# Tuning a minibinder against L-threonylcarbamoyladenylate synthase

The target, a bacterial L-threonylcarbamoyladenylate synthase: MSVVDILATGGRDTVERPRRVLGAGGVVLLPTDSGYGLAVSPEHDDAIDRLFVLKQRPRQRNLPVMVDSPVRLSPLGVRIGEGARRLLESDLMPGPLTVVLGFGHEGPCSWLQGRREVAVRIPSDPFMLSLLHAAGPLLVTSANLHGLPTMQTVPEILLQLAREPALAVDGGRREAVPSSLVNCAVEPPVIEREGIVSDSRIREILG

The starting binder, 74 residues long: DEFAKEMIASLKKRYALVKEEIEKLEKNEGNWTEEEKEKYERYKKLLKIHAAMIKYYKEHGDDYESFNVEDYNN

In silico complex, binder last:
Amino acid sequence: MSVVDILATGGRDTVERPRRVLGAGGVVLLPTDSGYGLAVSPEHDDAIDRLFVLKQRPRQRNLPVMVDSPVRLSPLGVRIGEGARRLLESDLMPGPLTVVLGFGHEGPCSWLQGRREVAVRIPSDPFMLSLLHAAGPLLVTSANLHGLPTMQTVPEILLQLAREPALAVDGGRREAVPSSLVNCAVEPPVIEREGIVSDSRIREILG
Amino acid sequence: DEFAKEMIASLKKRYALVKEEIEKLEKNEGNWTEEEKEKYERYKKLLKIHAAMIKYYKEHGDDYESFNVEDYNN
């Protein structure tokens, strides 16, 4: 595998090719609203393994989940309390806000077994939303070797990673910016990281 | 074994590509912008990390979970 295919965003096939690669167990490098990410289908254990290899990431560090809308959350088995509901219904989501959720009475779905909680996000990037709509939930993490900064362009990212992804989707230069993180697996919710979304805005929503 | 061979091949390719970028920068050493100075230092560190990974897989085979990039970050 001497050359990774690079697909520019905005074309007719920019969702279908990544969807097929993900469905076949490939790792996809792709743009998000918080910088470039590496995505895999949660249905493919071998893809998850490849992702940890590309990043050299410790396996005990759980991967966050991206979905295209709140209706996709129920099948994960998560509990949505009042705080989480307010955030999900707010203008902060879709956007650079990550919400940690616990599981309800029925417990986690199959590919979340063993987790006590899961970090979820609804990205605002139109390419990501279209892909998530077509492919379902994805595991998405920053596109960097663990411990190094996320580079802003596909060529720089490909130089850094330990192996090539199966496909790279080039959305141009993207700043890598931290999402805000709110833990809604506890009551009352706890802001665990201030990112692009300020603590004061989050508190206004939570009441 | 096959995994380690594939990793070593990929890392050698990336090492060579990073080295090529360093050499391009070195042709104009002394005239770098701040961005180019930062890029040079970043690539020098990355070259060390790639070399250390190659050595690691040669010595340990398929045990990639034990490699820690952060040990080489400074």

The target site includes helical residues Val53, Glu156 and Leu158 to Gln160, plus loop residues Gln56, Leu145 to Leu148, Met151 and Leu161 to Glu164. The binder meets it with two helices and a trailing loop.

All structures and binding outcomes here are computed, not measured. Each step mutates the working design, meaning the best so far, and is compared with it. Mutated residues are always the binder's.

## Step 1

Q: Aspartate goes in place of Arg14, arginine in place of Phe67 and isoleucine in place of Val69. Arg14, in the first helix, hydrogen-bonds to the backbone of target Leu158 and Leu161 and pairs with target Glu164. In the loop, Phe67 has no steady contact and Val69 rests on target Leu148. Is predicted binding weaker?

A: Yes, far weaker, with no reliable placement. Aspartate cannot donate arginine's hydrogen bonds and may repel target Glu164, though the other mutations could contribute.

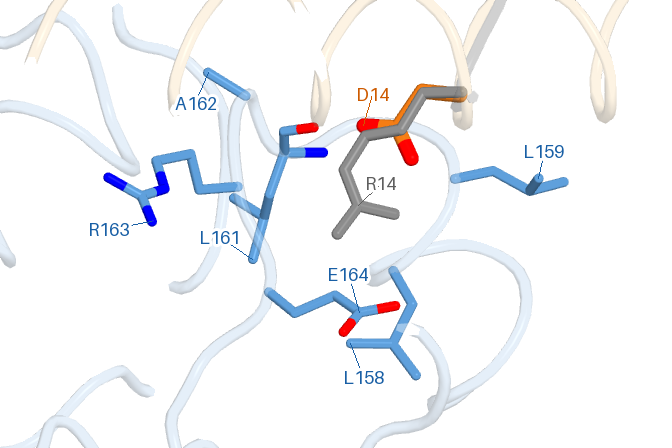
Aspartate in place of Arg14, overlaid on the earlier pose near target Leu158, Leu161 and Glu164, with the old side chain gray, the new orange and the target blue. In every panel, a dashed line is a polar contact in that particular model; the discussion ignores those that don't recur across predictions.

## Step 2

Q: Methionine goes in place of Arg14 and arginine in place of Val69, the same backbone donor and the same partner of target Leu148. Does predicted binding rise?

A: No, it falls sharply, and the binder's position is uncertain. Methionine offers length without hydrogen-bond donors, while the new arginine brings charge to a greasy contact. Either could be costly.

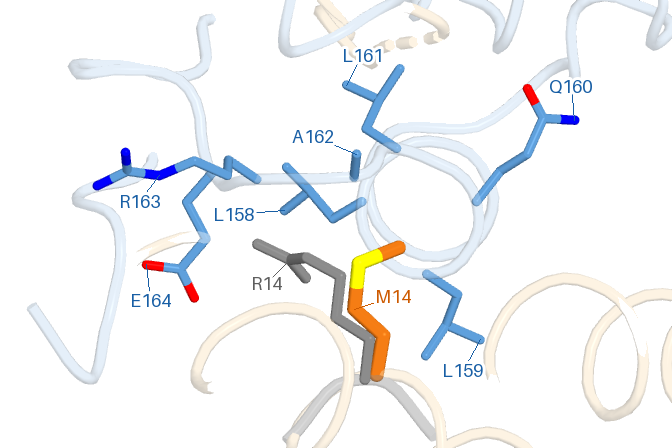
Methionine in place of Arg14, overlaid on the earlier pose beside target Leu158 to Glu164.

## Step 3

Q: The second helix takes arginine in place of His50, which hydrogen-bonds to the backbone of target Gln160, and glutamine in place of Met53, which lies against target Gln56 and Leu145. Is this variant predicted to bind worse?

A: No, better, and it becomes the working design. Arg50 bonds to the backbone of target Leu159, Gln160 and Leu161, while Gln53 only grazes the target. Val69 gains target Leu145, although Glu6 and Lys13 lose salt bridges. Arginine's fan of donors plausibly suits the carbonyls at this helix end, but the mutations are not tested apart.

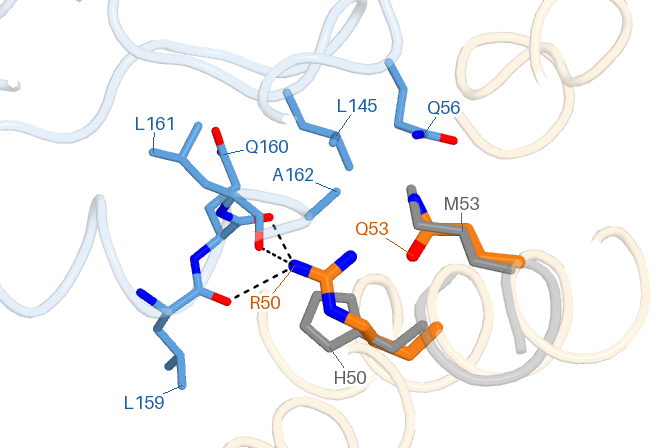
Arginine in place of His50 and glutamine in place of Met53, with target Gln56, Leu145 and Leu159 to Ala162.

## Step 4

Q: Isoleucine goes in place of Val18, a first-helix contact with target Leu159, and tyrosine in place of Arg50, with its backbone bonds. Does this weaken predicted binding?

A: Yes, greatly, and no dependable complex emerges. A single hydroxyl probably cannot replace arginine's network, and isoleucine may crowd its spot.

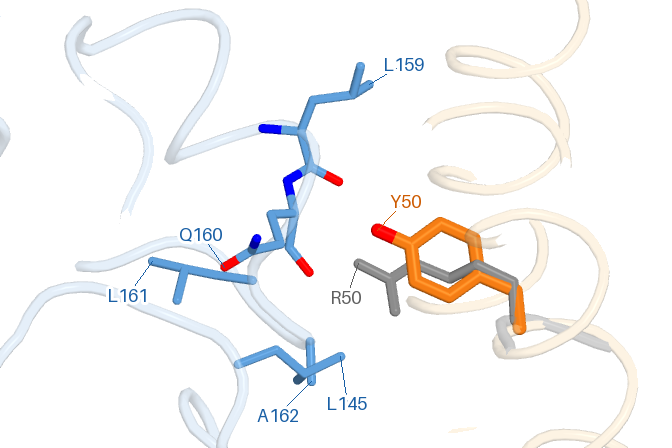
Tyrosine in place of Arg50, overlaid on the earlier pose near target Leu159 to Leu161.

## Step 5

Q: Glutamine goes in place of Glu2, methionine in place of Phe3 and lysine in place of Glu70. Early in the first helix, Glu2 has no steady partner and Phe3 leans on target Val53. Loop residue Glu70 brushes target His146 and Gly147. Does computed binding go up?

A: No, it goes down. None of the new residues holds a steady contact. Losing the packing on target Val53 may matter here, but the cause is unresolved.

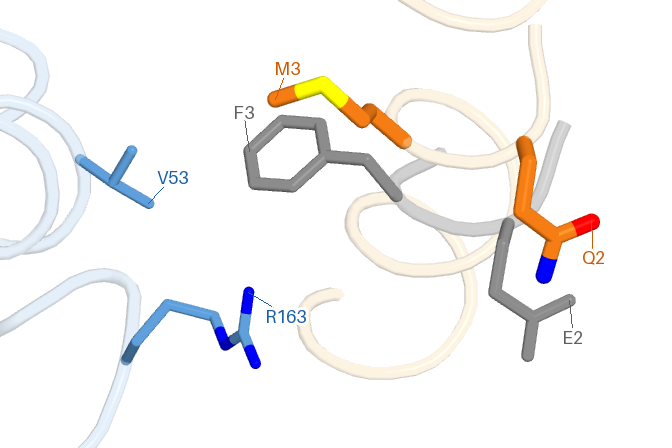
Methionine in place of Phe3 and glutamine in place of Glu2, with target Val53 and Arg163.

## Step 6

Q: The first helix takes phenylalanine in place of Met7, arginine in place of Ser10 and histidine in place of Glu21. Met7 nestles against target Val53 and Arg163, Ser10 bonds to the backbone of target Ala162, and Glu21 skims target Leu159. Is the variant a worse predicted binder?

A: Yes, much worse, with no trustworthy pose. A rigid ring and a long arginine may not fit where flexible methionine and small serine do.

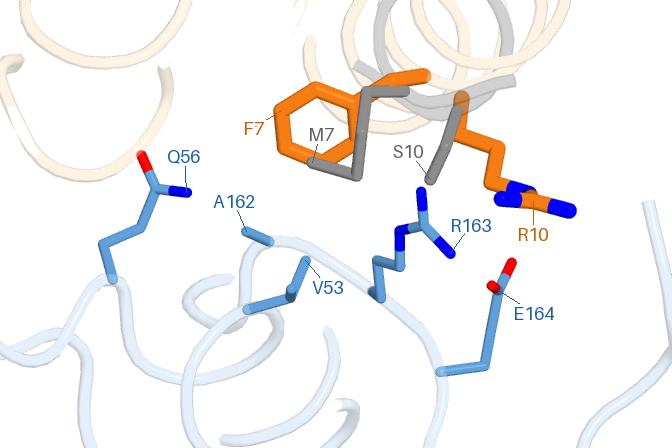
Phenylalanine in place of Met7 and arginine in place of Ser10, near target Val53, Ala162 and Arg163.

## Step 7

Q: Valine goes in place of Met7, phenylalanine in place of Leu17, lysine in place of Arg50 and arginine in place of Tyr64. Met7 and Arg50 hold the contacts above. Leu17, in the first helix, lightly touches target Leu159, as loop residue Tyr64 does target Val53 and Arg59. Is the expected binding weaker?

A: Yes, by a wide margin, and the binder finds no convincing position. Lysine keeps the charge but lacks arginine's spread of donors, and valine lacks methionine's reach. Both are suspects among the four.

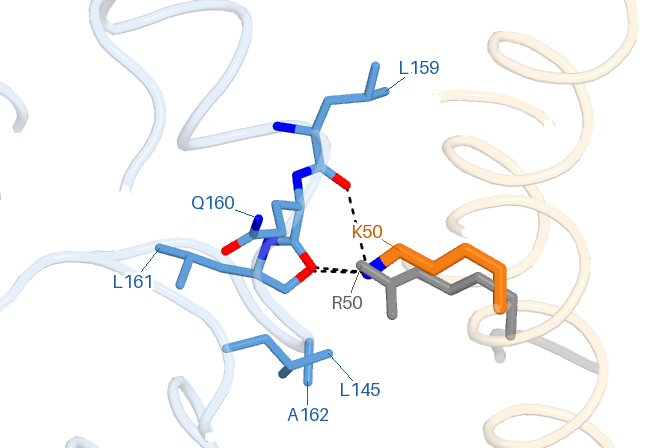
Lysine in place of Arg50, beside target Leu145 and Leu159 to Ala162.

## Step 8

Q: Glutamine goes in place of Arg14, which still bonds to the target backbone and Glu164, and lysine in place of Val69, now against target Leu145 and Leu148. Does predicted binding increase?

A: No, it drops steeply. The binder adopts another pose, with Gln14 bonding to the backbone of target Asp68 and Lys69 lacking a steady partner. Together, the original residues seem to hold it at the site.

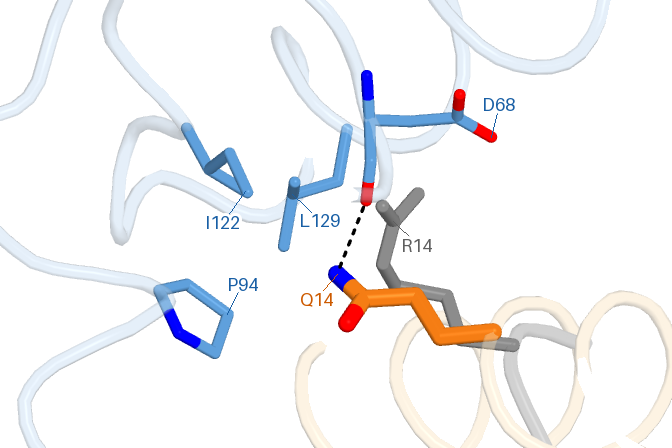
Glutamine in place of Arg14, with the earlier binder overlaid on the variant's pose near target Asp68, Pro94, Ile122 and Leu129.

## Step 9

Q: Leucine goes in place of Lys39, a second-helix residue grazing target Glu156, and glutamate in place of Val69, between target Leu145 and Leu148. Is this variant modelled as worse?

A: Yes, far worse, with no settled placement. Arg14 is intact this time, which raises suspicion of putting charge against two leucines, though losing Lys39 could also hurt.

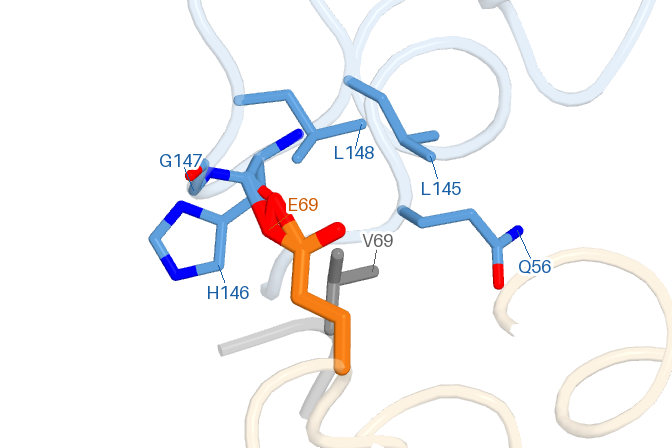
Glutamate in place of Val69, with target Gln56 and Leu145 to Leu148.

## Step 10

Q: Tyrosine goes in place of Arg42, lysine in place of Glu70 and alanine in place of Asp71. Arg42, in the second helix, lies on target Met151 and pairs with target Glu156. In the loop, Glu70 brushes target His146 and Gly147, and Asp71 has no steady contact. Does predicted binding weaken?

A: No, it strengthens, and all three carry forward. Tyr42 keeps target Met151 and hydrogen-bonds to target Gln160. Lys70 settles against target His146 and Gly147, with a backbone-to-backbone bond to the histidine. Tyrosine's ring and hydroxyl may suit this mixed surface. Lys70 also appears in step 5, so its value may depend on context.

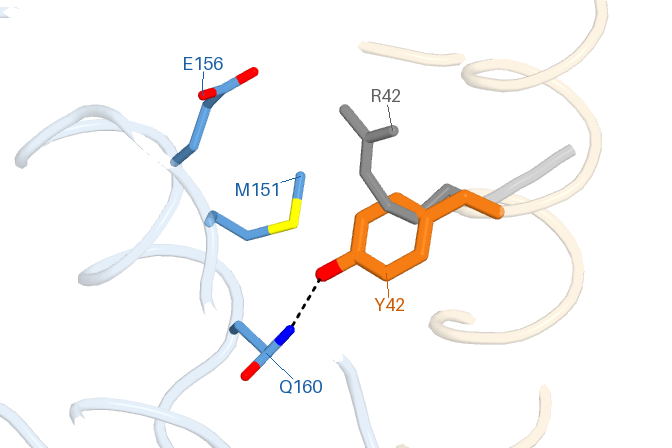
Tyrosine in place of Arg42, with target Met151, Glu156 and Gln160.

## Step 11

Q: Isoleucine goes in place of Met7, arginine in place of Tyr42, lysine in place of Val69 and glutamate in place of Lys70. Tyr42 and Lys70 hold their new contacts, Met7 meets target Val53 and Arg163, and Val69 meets target Gln56 and Leu145. Does computed binding rise?

A: No, it plunges, leaving the pose undetermined. The reverted residues support a pose in earlier designs, so branching at position 7 or charge at 69 is the likelier culprit.

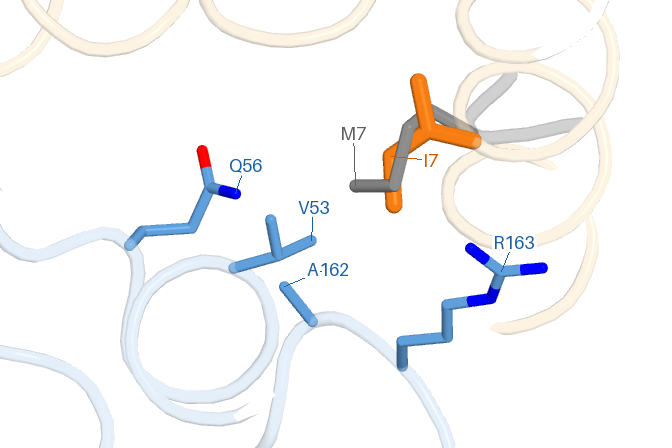
Isoleucine in place of Met7, with target Val53, Gln56, Ala162 and Arg163.

## Step 12

Q: Glutamate goes in place of Leu17, tyrosine in place of Phe67 and aspartate in place of Asn68. Leu17 rests on target Leu159. Both loop residues skim target Gln56, and Asn68 also skims target His146. Is predicted binding worse?

A: Yes, much worse. Tyr67 gains a backbone hydrogen bond with target Gln56, but Glu17 and Asp68 make only glancing contacts, and Val69 loses target Gln56 and Leu145. The lost nonpolar packing probably outweighs the new bond.

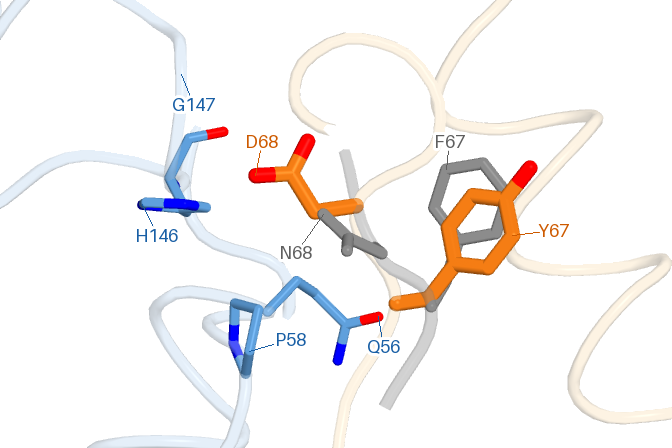
Aspartate in place of Asn68 and tyrosine in place of Phe67, near target Gln56, Pro58 and His146.

## Step 13

Q: Tyrosine goes in place of Glu6, glutamate in place of Arg14, valine in place of Leu17 and isoleucine in place of Val69. Glu6, in the first helix, pairs with target Arg163, and Arg14 now bonds to the backbone of target Leu158 and Leu161 to Arg163. Leu17 and Val69 pack as before. Is the binder predicted to be weaker?

A: Yes, far weaker, with no credible pose. An acid facing backbone carbonyls is a likely cause, though all four mutations alter contacting residues.

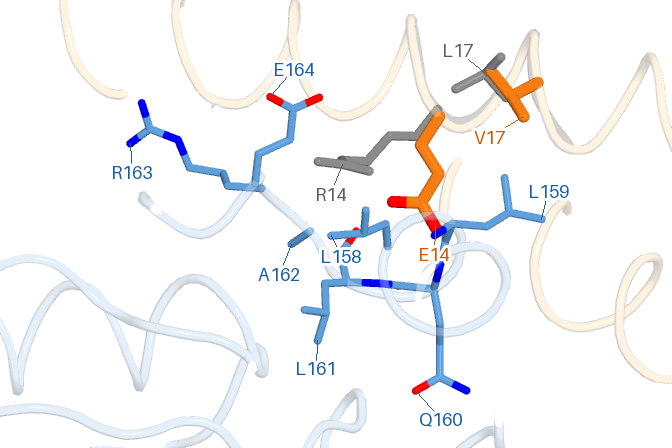
Glutamate in place of Arg14 and valine in place of Leu17, overlaid on the earlier pose beside target Leu158 to Glu164.

## Step 14

Q: The first helix takes methionine in place of Phe3 and alanine in place of Leu11, which touch target Val53 and Ala162 respectively. The loop takes proline in place of Gly61, which has no steady contact, and asparagine in place of Ser66, which meets target Gln56. Does predicted binding rise?

A: Yes, it rises, giving a new working design. Met3 grazes target Arg163 and the others have no steady partners. Arg50 gains packing on target Gln160, while Arg14, Gln53 and Lys70 each lose a hydrogen bond. The contacts do not explain the gain, though proline might stiffen the loop.

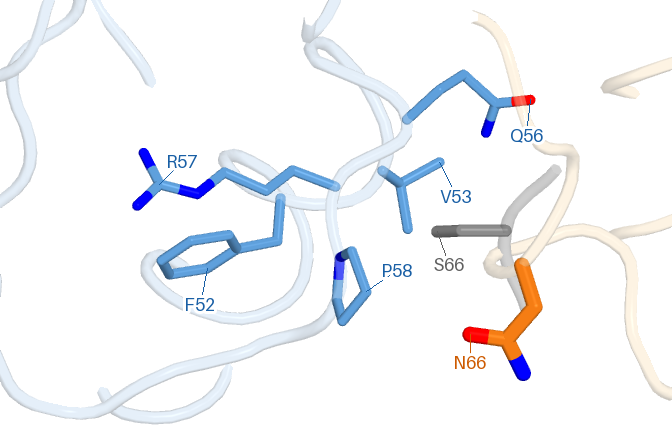
Asparagine in place of Ser66, near target Phe52, Val53 and Gln56 to Pro58.

## Step 15

Q: Proline goes in place of Leu17, on target Leu159, and asparagine in place of Lys70, against target His146 and Gly147. Is the variant expected to bind worse?

A: Yes, worse. Pro17 keeps its contact, but Asn70 only brushes its partners, and Arg50 and Val69 each lose some packing. Proline may strain the helix, and asparagine offers less surface than lysine.

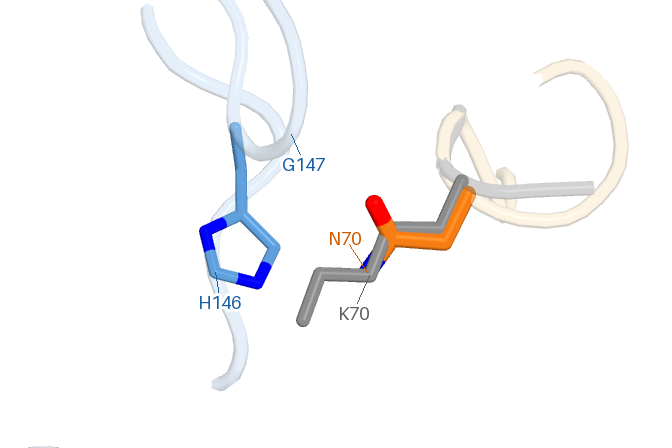
Asparagine in place of Lys70, with target His146 and Gly147.

## Step 16

Q: Isoleucine goes in place of Val18, leucine in place of Phe67 and alanine in place of Val69. Val18 touches target Leu159, Phe67 skims target Gln56, and Val69 fits against target Gln56, Leu145 and Leu148. Does modelled binding weaken?

A: Yes, greatly. Ile18 retains target Leu159, but Leu67 and Ala69 have no steady contacts, and Lys70 loses its packing. The smaller side chains may leave the loop unanchored.

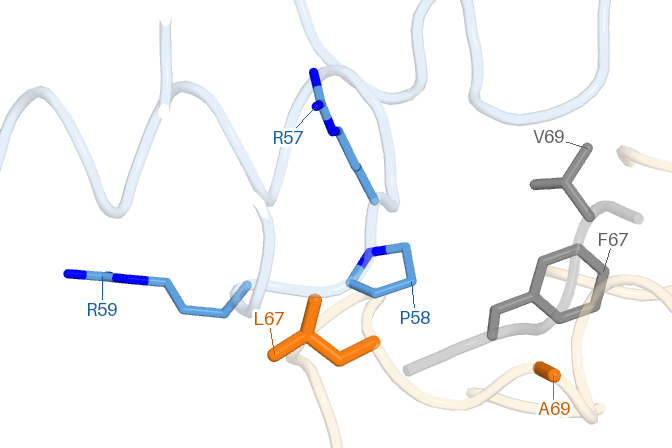
Alanine in place of Val69 and leucine in place of Phe67, with the earlier binder overlaid on the variant's pose near target Arg57 to Arg59.

## What this target wants

The best design comes from step 14 and carries the mutations of steps 3, 10 and 14. It is predicted to bind far better than the start, with a confidently modelled interface.

Its sequence: DEMAKEMIASAKKRYALVKEEIEKLEKNEGNWTEEEKEKYEYYKKLLKIRAAQIKYYKEHPDDYENFNVKAYNN

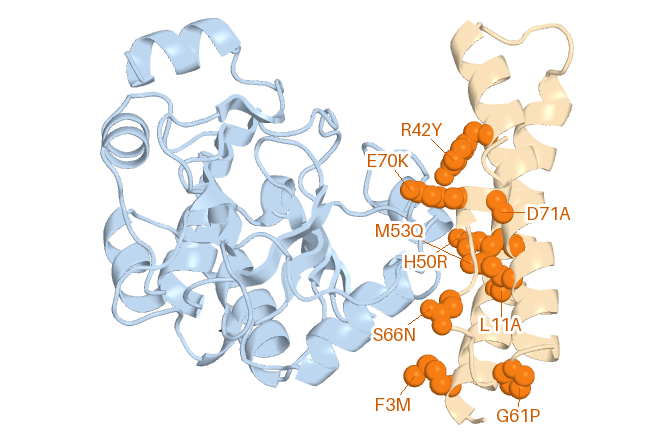
The final complex, with the target pale blue, the binder pale orange and side chains that differ from the start as orange spheres.

The predictions favor arginines at binder positions 14 and 50, hydrogen-bonding to the backbone of target Leu158 to Leu161. Around them, they favor nonpolar packing: flexible Met7 on target Val53 and Arg163, Leu17 and Val18 on target Leu159, and Val69 on target Leu145 and Leu148.

At the edges, the favored design sets Tyr42 against target Met151 and Gln160, Lys70 along target His146 and Gly147, and small Ser10 by the backbone of target Ala162. Binder Glu6, Lys13 and Lys39 form salt bridges with target Arg163, Glu164 and Glu156, respectively.

The predictions disfavor replacing either central arginine, putting rings or branching at position 7, and putting charge at 17 or 69. Even isoleucine or alanine at 69 appears only in much weaker predicted binders. These preferences are inferences, since no mutation is tested alone and every change to Arg14 comes with one to Val69.